# Shaping a nanobody's interface with a globin-like protein

The target is a globin-like protein from Comamonadaceae: MDTTAKRPLDADSITALVYGFYADVRADAQLGPLFDRAIGAHWDAHLARMVDFWSTVALGARSFKGDVFGKHMAVQGVEPGHFAIWLRLWGQRTDALFEPEVARELQQAAQGIARNLFRGYFG

The starting binder is a nanobody (VHH), numbered sequentially along its chain: QLQLVESGGGLVQAGGSLRLSCTASGFSATMGWFRQGPGKEREFVASITRFKRKTYYADSVKGRFTISRDNAKNTLYLQMNSLKSEDTAVYYCATSLSLRLRGRLPEEYDYWGKGTRVTVSS

Folding the sequences together gives this model.
């Protein structure tokens, strides 16, 4: 599909972003097993929390309260290379959905989050 | 979880300068400074957004205070010049997860530091 028809930043487009991104994550040969193992039968709850998180980040919603970083730090088998894959998939989805300025903002936020998680995993 | 540590407070003579710092242990979108003077309610001082680094100031500090940030270091700064006795307060660093908030209201912030005391002597 032609991606020139970019979406406005709103609750629907954030939901589309989160669901599409995690579909890409689950389909990825390295990330898929890692996330499926960590999340197990709780994918619906995880996706709902990530929609709340990204709605808070991108839209100013005040629906997210919690420790995203603490729960992620319990995940086993995370390696440095996984972060590069994660950021690439995020970049692809944000570029596909949004105008460049919005996509860049979401990508910069994800890079900041990933940097903090990376420090938590690897020192 | 996310922690904010302020530093740089102290005693300074009126007309003097101080630079406050605040280091965040995790991701921060809009960051801001608030202050609480003796017998007063906590009030907005300044805020800065993450992406475009747009800045907002309380009228009482505009032209004298400069907010800035270093995203690579997760650090927020407040350069305070031409200090007045009215600037005496505990200064609090605050951070929001939201990219969209201007950050003028305390309710817009998700995490707060413990504060650093600034005393401006006449």
């Amino acid at each position: 599909m032609d991606t020139t028809a970019k979406r406005p930043l709103d609750a629907d487009s954030i939901t589309a972003l989160v669901y599409g991104f995690y579909a890409d994550v689950r389909a990825d040969a390295q990330l898929g097993p890692l996330f499926d193992r960590a999340i197990g039968a709780h994918w619906d709850a995880h996706l709902a929390r990530m929609v709340d998180f990204w709605s808070t980040v991108a839209l100013g919603a005040r629906s997210f309260k919690g420790d995203v970083f603490g729960k992620h730090m319990a995940v086993q088998g995370v390696e440095p290379g996984h972060f590069a894959i994660w950021l690439r998939l995020w970049g692809q989805r944000t570029d596909a959905l949004f105008e460049p300025e919005v996509a860049r903002e979401l990508q910069q936020a994800a890079q900041g989050i990933a940097r903090n998680l990376f420090r938590g995993y690897f020192g | 979880q996310l922690q904010l540590v302020e530093s740089g407070g102290g005693l300074v003579q009126a007309g003097g300068s101080l630079r406050l710092s605040c280091t965040a242990s995790g991701f921060s979108a809009t960051m801001g400074w608030f202050r609480q003077g003796p017998g007063k309610e906590r009030e907005f001082v300044a805020s800065i957004t993450r992406f475009k680094r747009k800045t907002y100031y309380a009228d009482s500090v505009k032209g004298r205070f400069t907010i800035s940030r270093d995203n690579a270091k997760n650090t927020l700064y407040l350069q305070m010049n031409s200090l007045k006795s009215e600037d005496t307060a505990v200064y609090y660093c605050a951070t929001s997860l939201s990219l969209r908030l201007r950050g003028r209201l305390p309710e817009e912030y998700d995490y707060w530091g413990k504060g650093t005391r600034v005393t401006v002597s006449s």

Every structure and every change in binding described here is a computed prediction, and none has been measured.

## The helical face and the stretch around target V57

The first step is F27M, and with it the binder is expected to bind less tightly. F27, in the nanobody's first binding loop (CDR1), rests against A109, G112 and I113 on a target helix. Alanine and glycine leave room on a helix surface for a broad, flat ring, and a flexible methionine probably covers that space less well. The variant cannot be placed on the target with confidence, so the starting design remains the current lead.

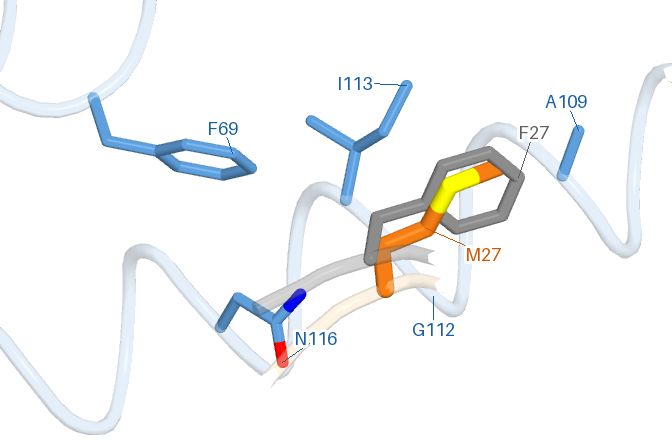
F27M beside target A109, G112 and I113, with the old side chain in gray, the new one in orange and target residues in blue. Dashes in these pictures mark polar contacts in a single prediction; some don't hold up in repeat predictions, and the text doesn't count them.

The next replacement, R100Y in the third binding loop (CDR3), is predicted to weaken binding. The arginine forms a salt bridge with target E105, hydrogen-bonds to the backbone of target A58 and lies against target L59. The tyrosine variant has no reliable binding geometry, plausibly because a neutral ring cannot reproduce that mix of charge and reach. R100 stays.

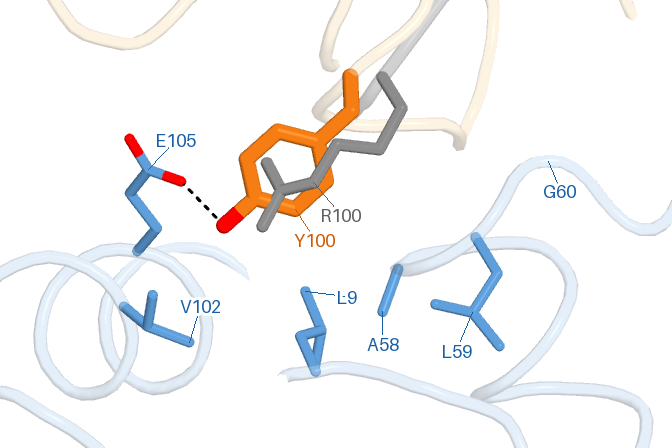
R100Y with target A58, L59 and E105.

L99R, one position earlier, is a predicted loss for binding. The leucine touches target V57, and the backbones of the two residues share a hydrogen bond. Arginine has the same backbone groups, yet its variant finds no convincing fit. The likely difficulty is a long, charged side chain in a spot suited to a nonpolar one.

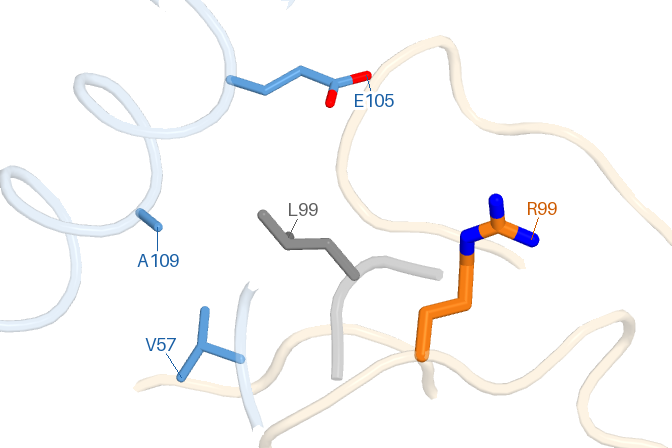
L99R laid onto the earlier design's pose, near target V57, E105 and A109.

With L97G in place, the binder is modelled to bind the target worse. L97, also in CDR3, leans on target T56. Glycine removes that side chain and gives the backbone more freedom, and either effect could explain why the variant's placement is uncertain.

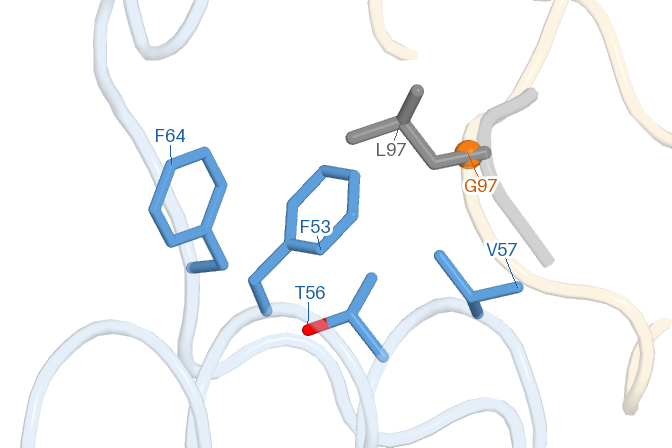
L97G overlaid on the earlier pose, with target T56, V57 and F64.

L97D also diminishes predicted binding. Aspartate is close to leucine in size, but it would bring a negative charge to the contact with target T56, and no dependable complex emerges. Drawing a carboxylate out of water is costly unless a suitable partner awaits it.

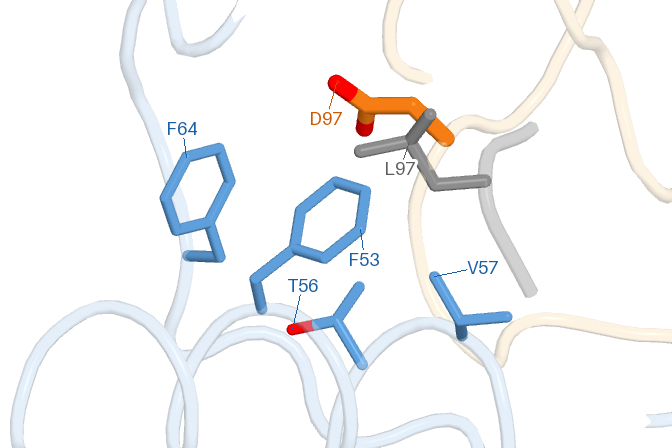
L97D on the earlier pose, beside target F53, T56 and F64.

With L97R, the binder is again expected to bind less tightly, and the model cannot settle where it sits. Glycine, an acid and a base all fall short of leucine, which suggests that the surface at target T56 prefers uncharged, hydrophobic bulk. The starting design is still the current lead.

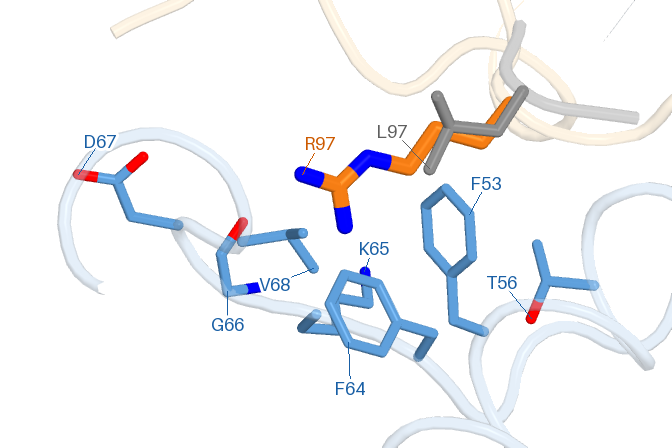
L97R superimposed on the earlier pose, with target T56, F64 and D67.

## The target loop at G60 and the helix before it

L101Y is predicted to strengthen binding. The leucine at this CDR3 position has no lasting contact with the target, whereas tyrosine hydrogen-bonds to target R62 and to the backbone of target G60. Next door, binder R100 gains a contact with target A58. Tyrosine's longer reach and polar tip appear to suit the exposed polar groups of this loop. The L101Y design becomes the current lead.

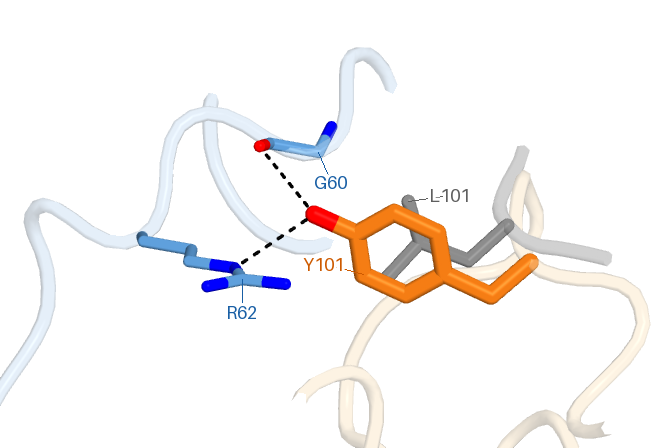
L101Y with target G60 and R62.

On that background, L99G is a large predicted loss. In the current lead, L99 touches target V57 and E105 and keeps its backbone hydrogen bond to V57, while the glycine variant has no trustworthy placement. Taken with L99R, this suggests that backbone pairing needs the support of a nonpolar side chain. Leucine is retained.

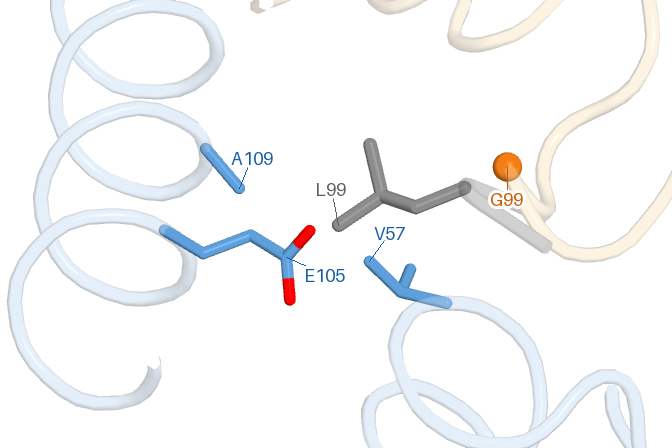
L99G laid onto the earlier pose, near target V57, E105 and A109.

## The target helix from E105 to N116

With F51I in place, the binder is computed to bind the target better. F51, in the second binding loop (CDR2), spreads across target E105, Q108 and A109, while isoleucine touches only Q108. The contacts alone do not explain the gain, though a smaller, branched side chain may sit more easily against the helix. F51I joins L101Y in the current lead.

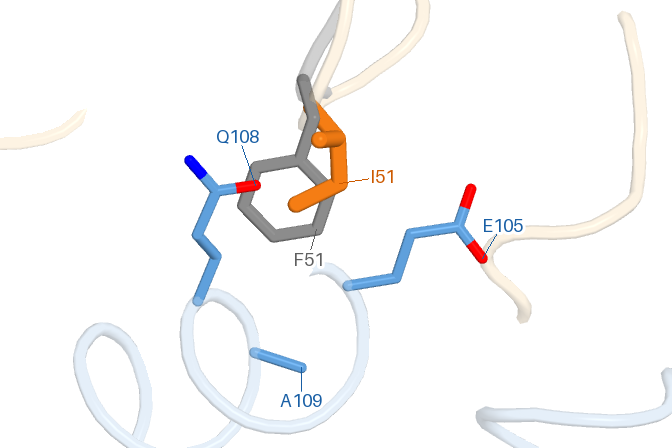
F51I beside target E105, Q108 and A109.

G26M, in CDR1, leaves predicted binding about the same. The glycine only grazes target N116. Methionine forms a hydrogen bond to N116 through its backbone, but binder N74 loses its own bond to that residue. The exchange may simply cancel out, and the replacement is not carried forward.

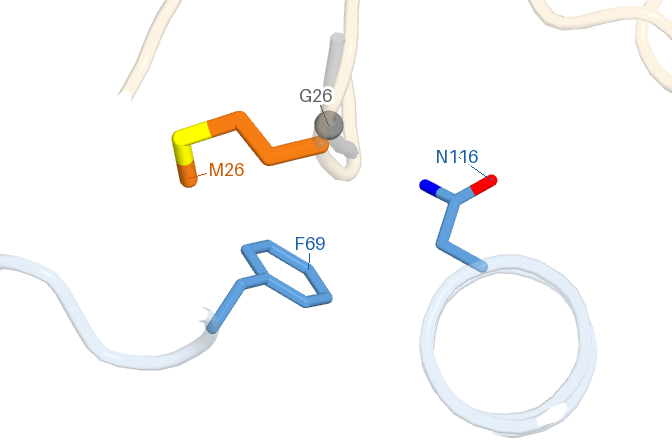
G26M with target F69 and N116.

## Around target T56 and R62

With S98F, the binder is expected to bind far less tightly. S98 lies between the CDR3 leucines L97 and L99 and hydrogen-bonds to the backbone of target T56. Phenylalanine has no hydroxyl to offer, and its ring probably crowds a place where the chains run close together. No credible arrangement is found for the variant, and serine stays.

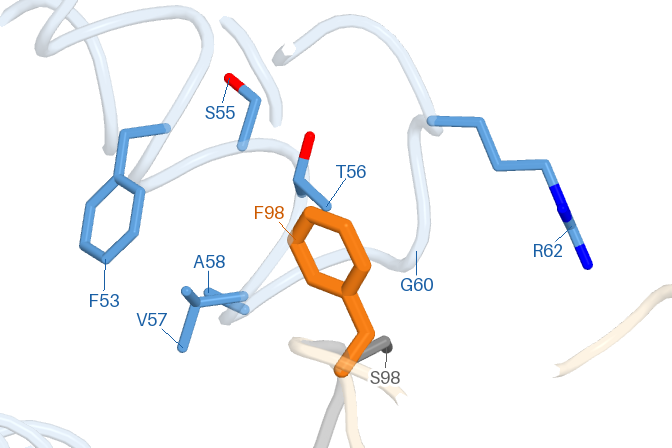
S98F overlaid on the earlier pose, among target T56, V57 and R62.

Binder E108Y, later in CDR3, is predicted to weaken binding. Glutamate and tyrosine both merely brush target R62, and the contacts change elsewhere. Binder I51 gains a contact with target E105, but binder R100 no longer rests against target A58 and L59, and binder Y101 loses its hydrogen bond to target G60. A replacement at the rim seems able to unsettle the rest of the loop.

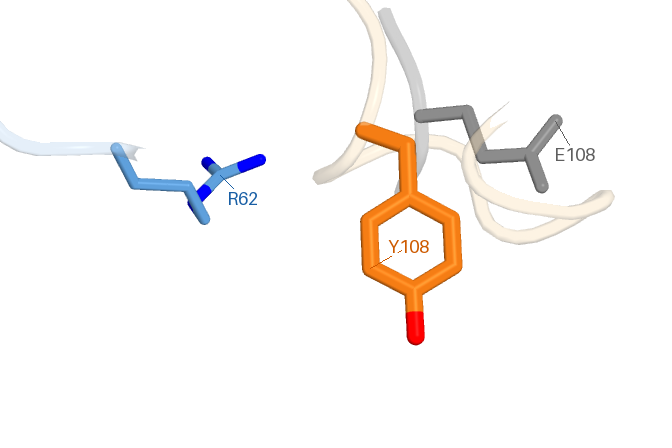
Binder E108Y beside target R62.

The more conservative E108Q is also a predicted loss. Glutamine makes the same glancing contact with target R62, so the contacts do not account for the result. Both replacements remove a negative charge, which may attract R62 from a distance or help hold the binder's loop in shape. The current lead keeps E108.

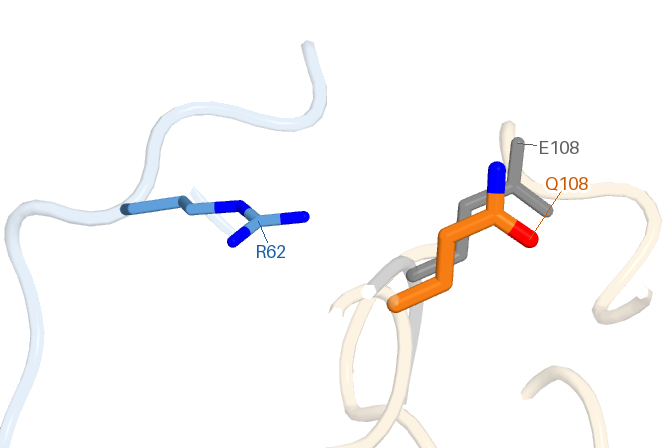
Binder E108Q beside target R62.

## The helical face around target E105 and R115

With I51T in place, the binder is modelled to bind about as well as the current lead. Isoleucine touches target Q108, and threonine touches target E105 instead. Both are smaller than phenylalanine and branch at the beta carbon, so compact shape may matter more here than any particular contact. I51 is kept.

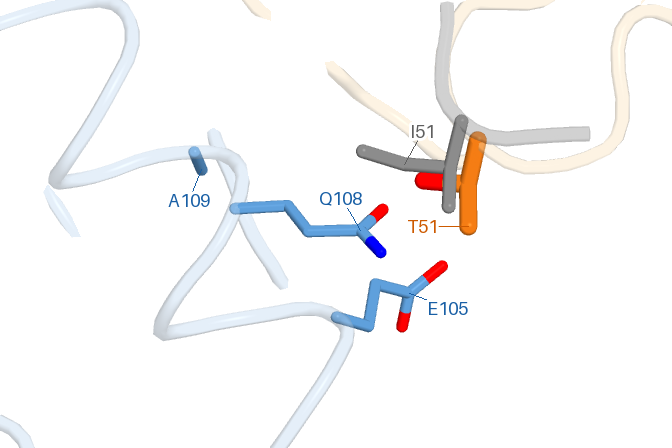
I51T with target E105, Q108 and A109.

R100Y, now made in the design carrying L101Y and F51I, greatly diminishes predicted binding. Here the arginine lies against target A58 and L59, while still bonding to the A58 backbone and pairing with target E105. Tyrosine again leaves the complex poorly defined. The gains elsewhere apparently do not make this arginine dispensable, and it stays.

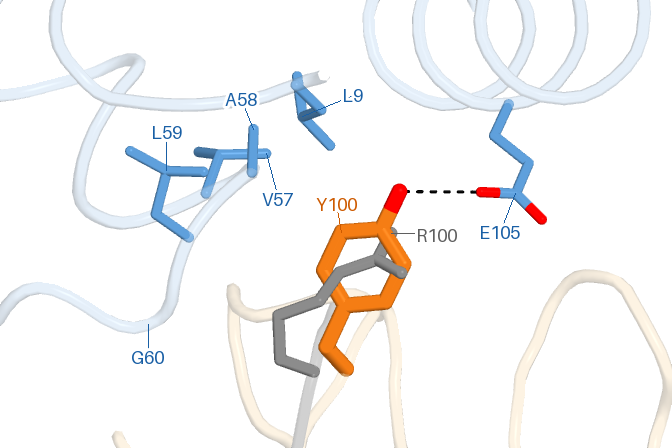
R100Y among target V57, A58, L59 and E105.

With R50Y, the binder is expected to bind more tightly. R50, in CDR2, holds its positive charge close to that of target R115. Tyrosine hydrogen-bonds to R115 instead, and binder I51 adds a contact with target E105. The benefit probably comes from trading repulsion for attraction, although this step cannot separate losing the charge from gaining the bond. R50Y enters the current lead.

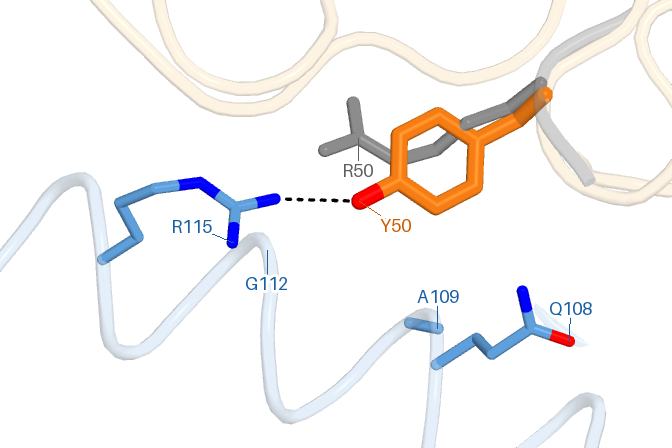
R50Y with target Q108, G112 and R115.

F27N is predicted to weaken binding sharply. In the current lead, F27 nestles against target F69, A109, G112 and I113. The small, polar asparagine is a poor match for that largely nonpolar patch, and the variant cannot be positioned reliably. Since methionine also falls short, the site appears to favor an aromatic ring over hydrophobicity alone. F27 is retained.

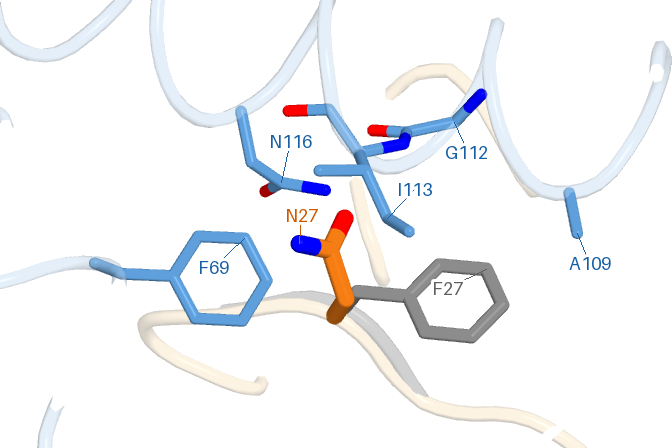
F27N laid onto the earlier pose, near target F69, A109, G112 and I113.

## The interface as a whole

The best design overall carries R50Y, F51I and L101Y. It is predicted to bind far better than the start, and its interface is modelled with confidence.

Its sequence is: QLQLVESGGGLVQAGGSLRLSCTASGFSATMGWFRQGPGKEREFVASITYIKRKTYYADSVKGRFTISRDNAKNTLYLQMNSLKSEDTAVYYCATSLSLRYRGRLPEEYDYWGKGTRVTVSS

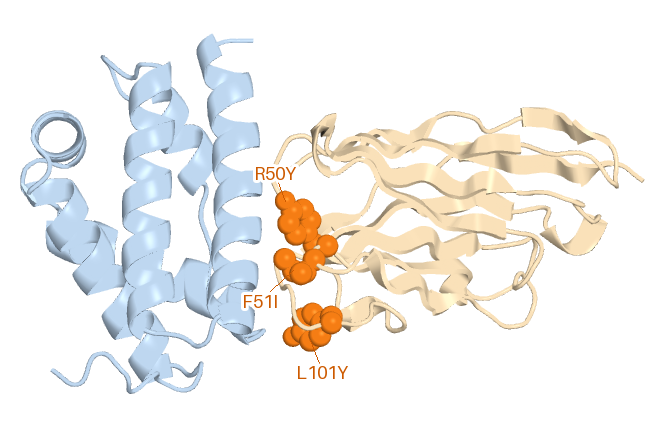
The whole final complex, with the target in pale blue, the binder in pale orange and the side chains that differ from the start as orange spheres.

Along the target's helical face, the predictions favor an aromatic ring at binder position 27, covering target F69, A109, G112 and I113. They favor a neutral hydrogen-bonding residue at position 50, opposite target R115, and a compact, branched one at position 51, against target E105 and Q108. In the final model, binder K52 also pairs with target E101, binder N74 hydrogen-bonds to target N116, and the backbone of binder A72 bonds to target R119, though no step tests those positions.

In CDR3, the predictions favor leucine at 97 against target T56 and F64, a small serine at 98, and leucine at 99 alongside target V57. Arginine at 100 links target A58 and L59 with target E105, and tyrosine at 101 reaches the backbone of target G60. Glutamate is preferred at binder position 108 despite its scant contact, while the salt bridge to target R62 in the final model comes from binder D110.

The choices to avoid, by these predictions, are glycine or a charge in place of the binder's leucines at 97 and 99, a bulky ring at 98, loss of the ring at 27, loss of the charge at 100 or 108, and a positive side chain facing target R115.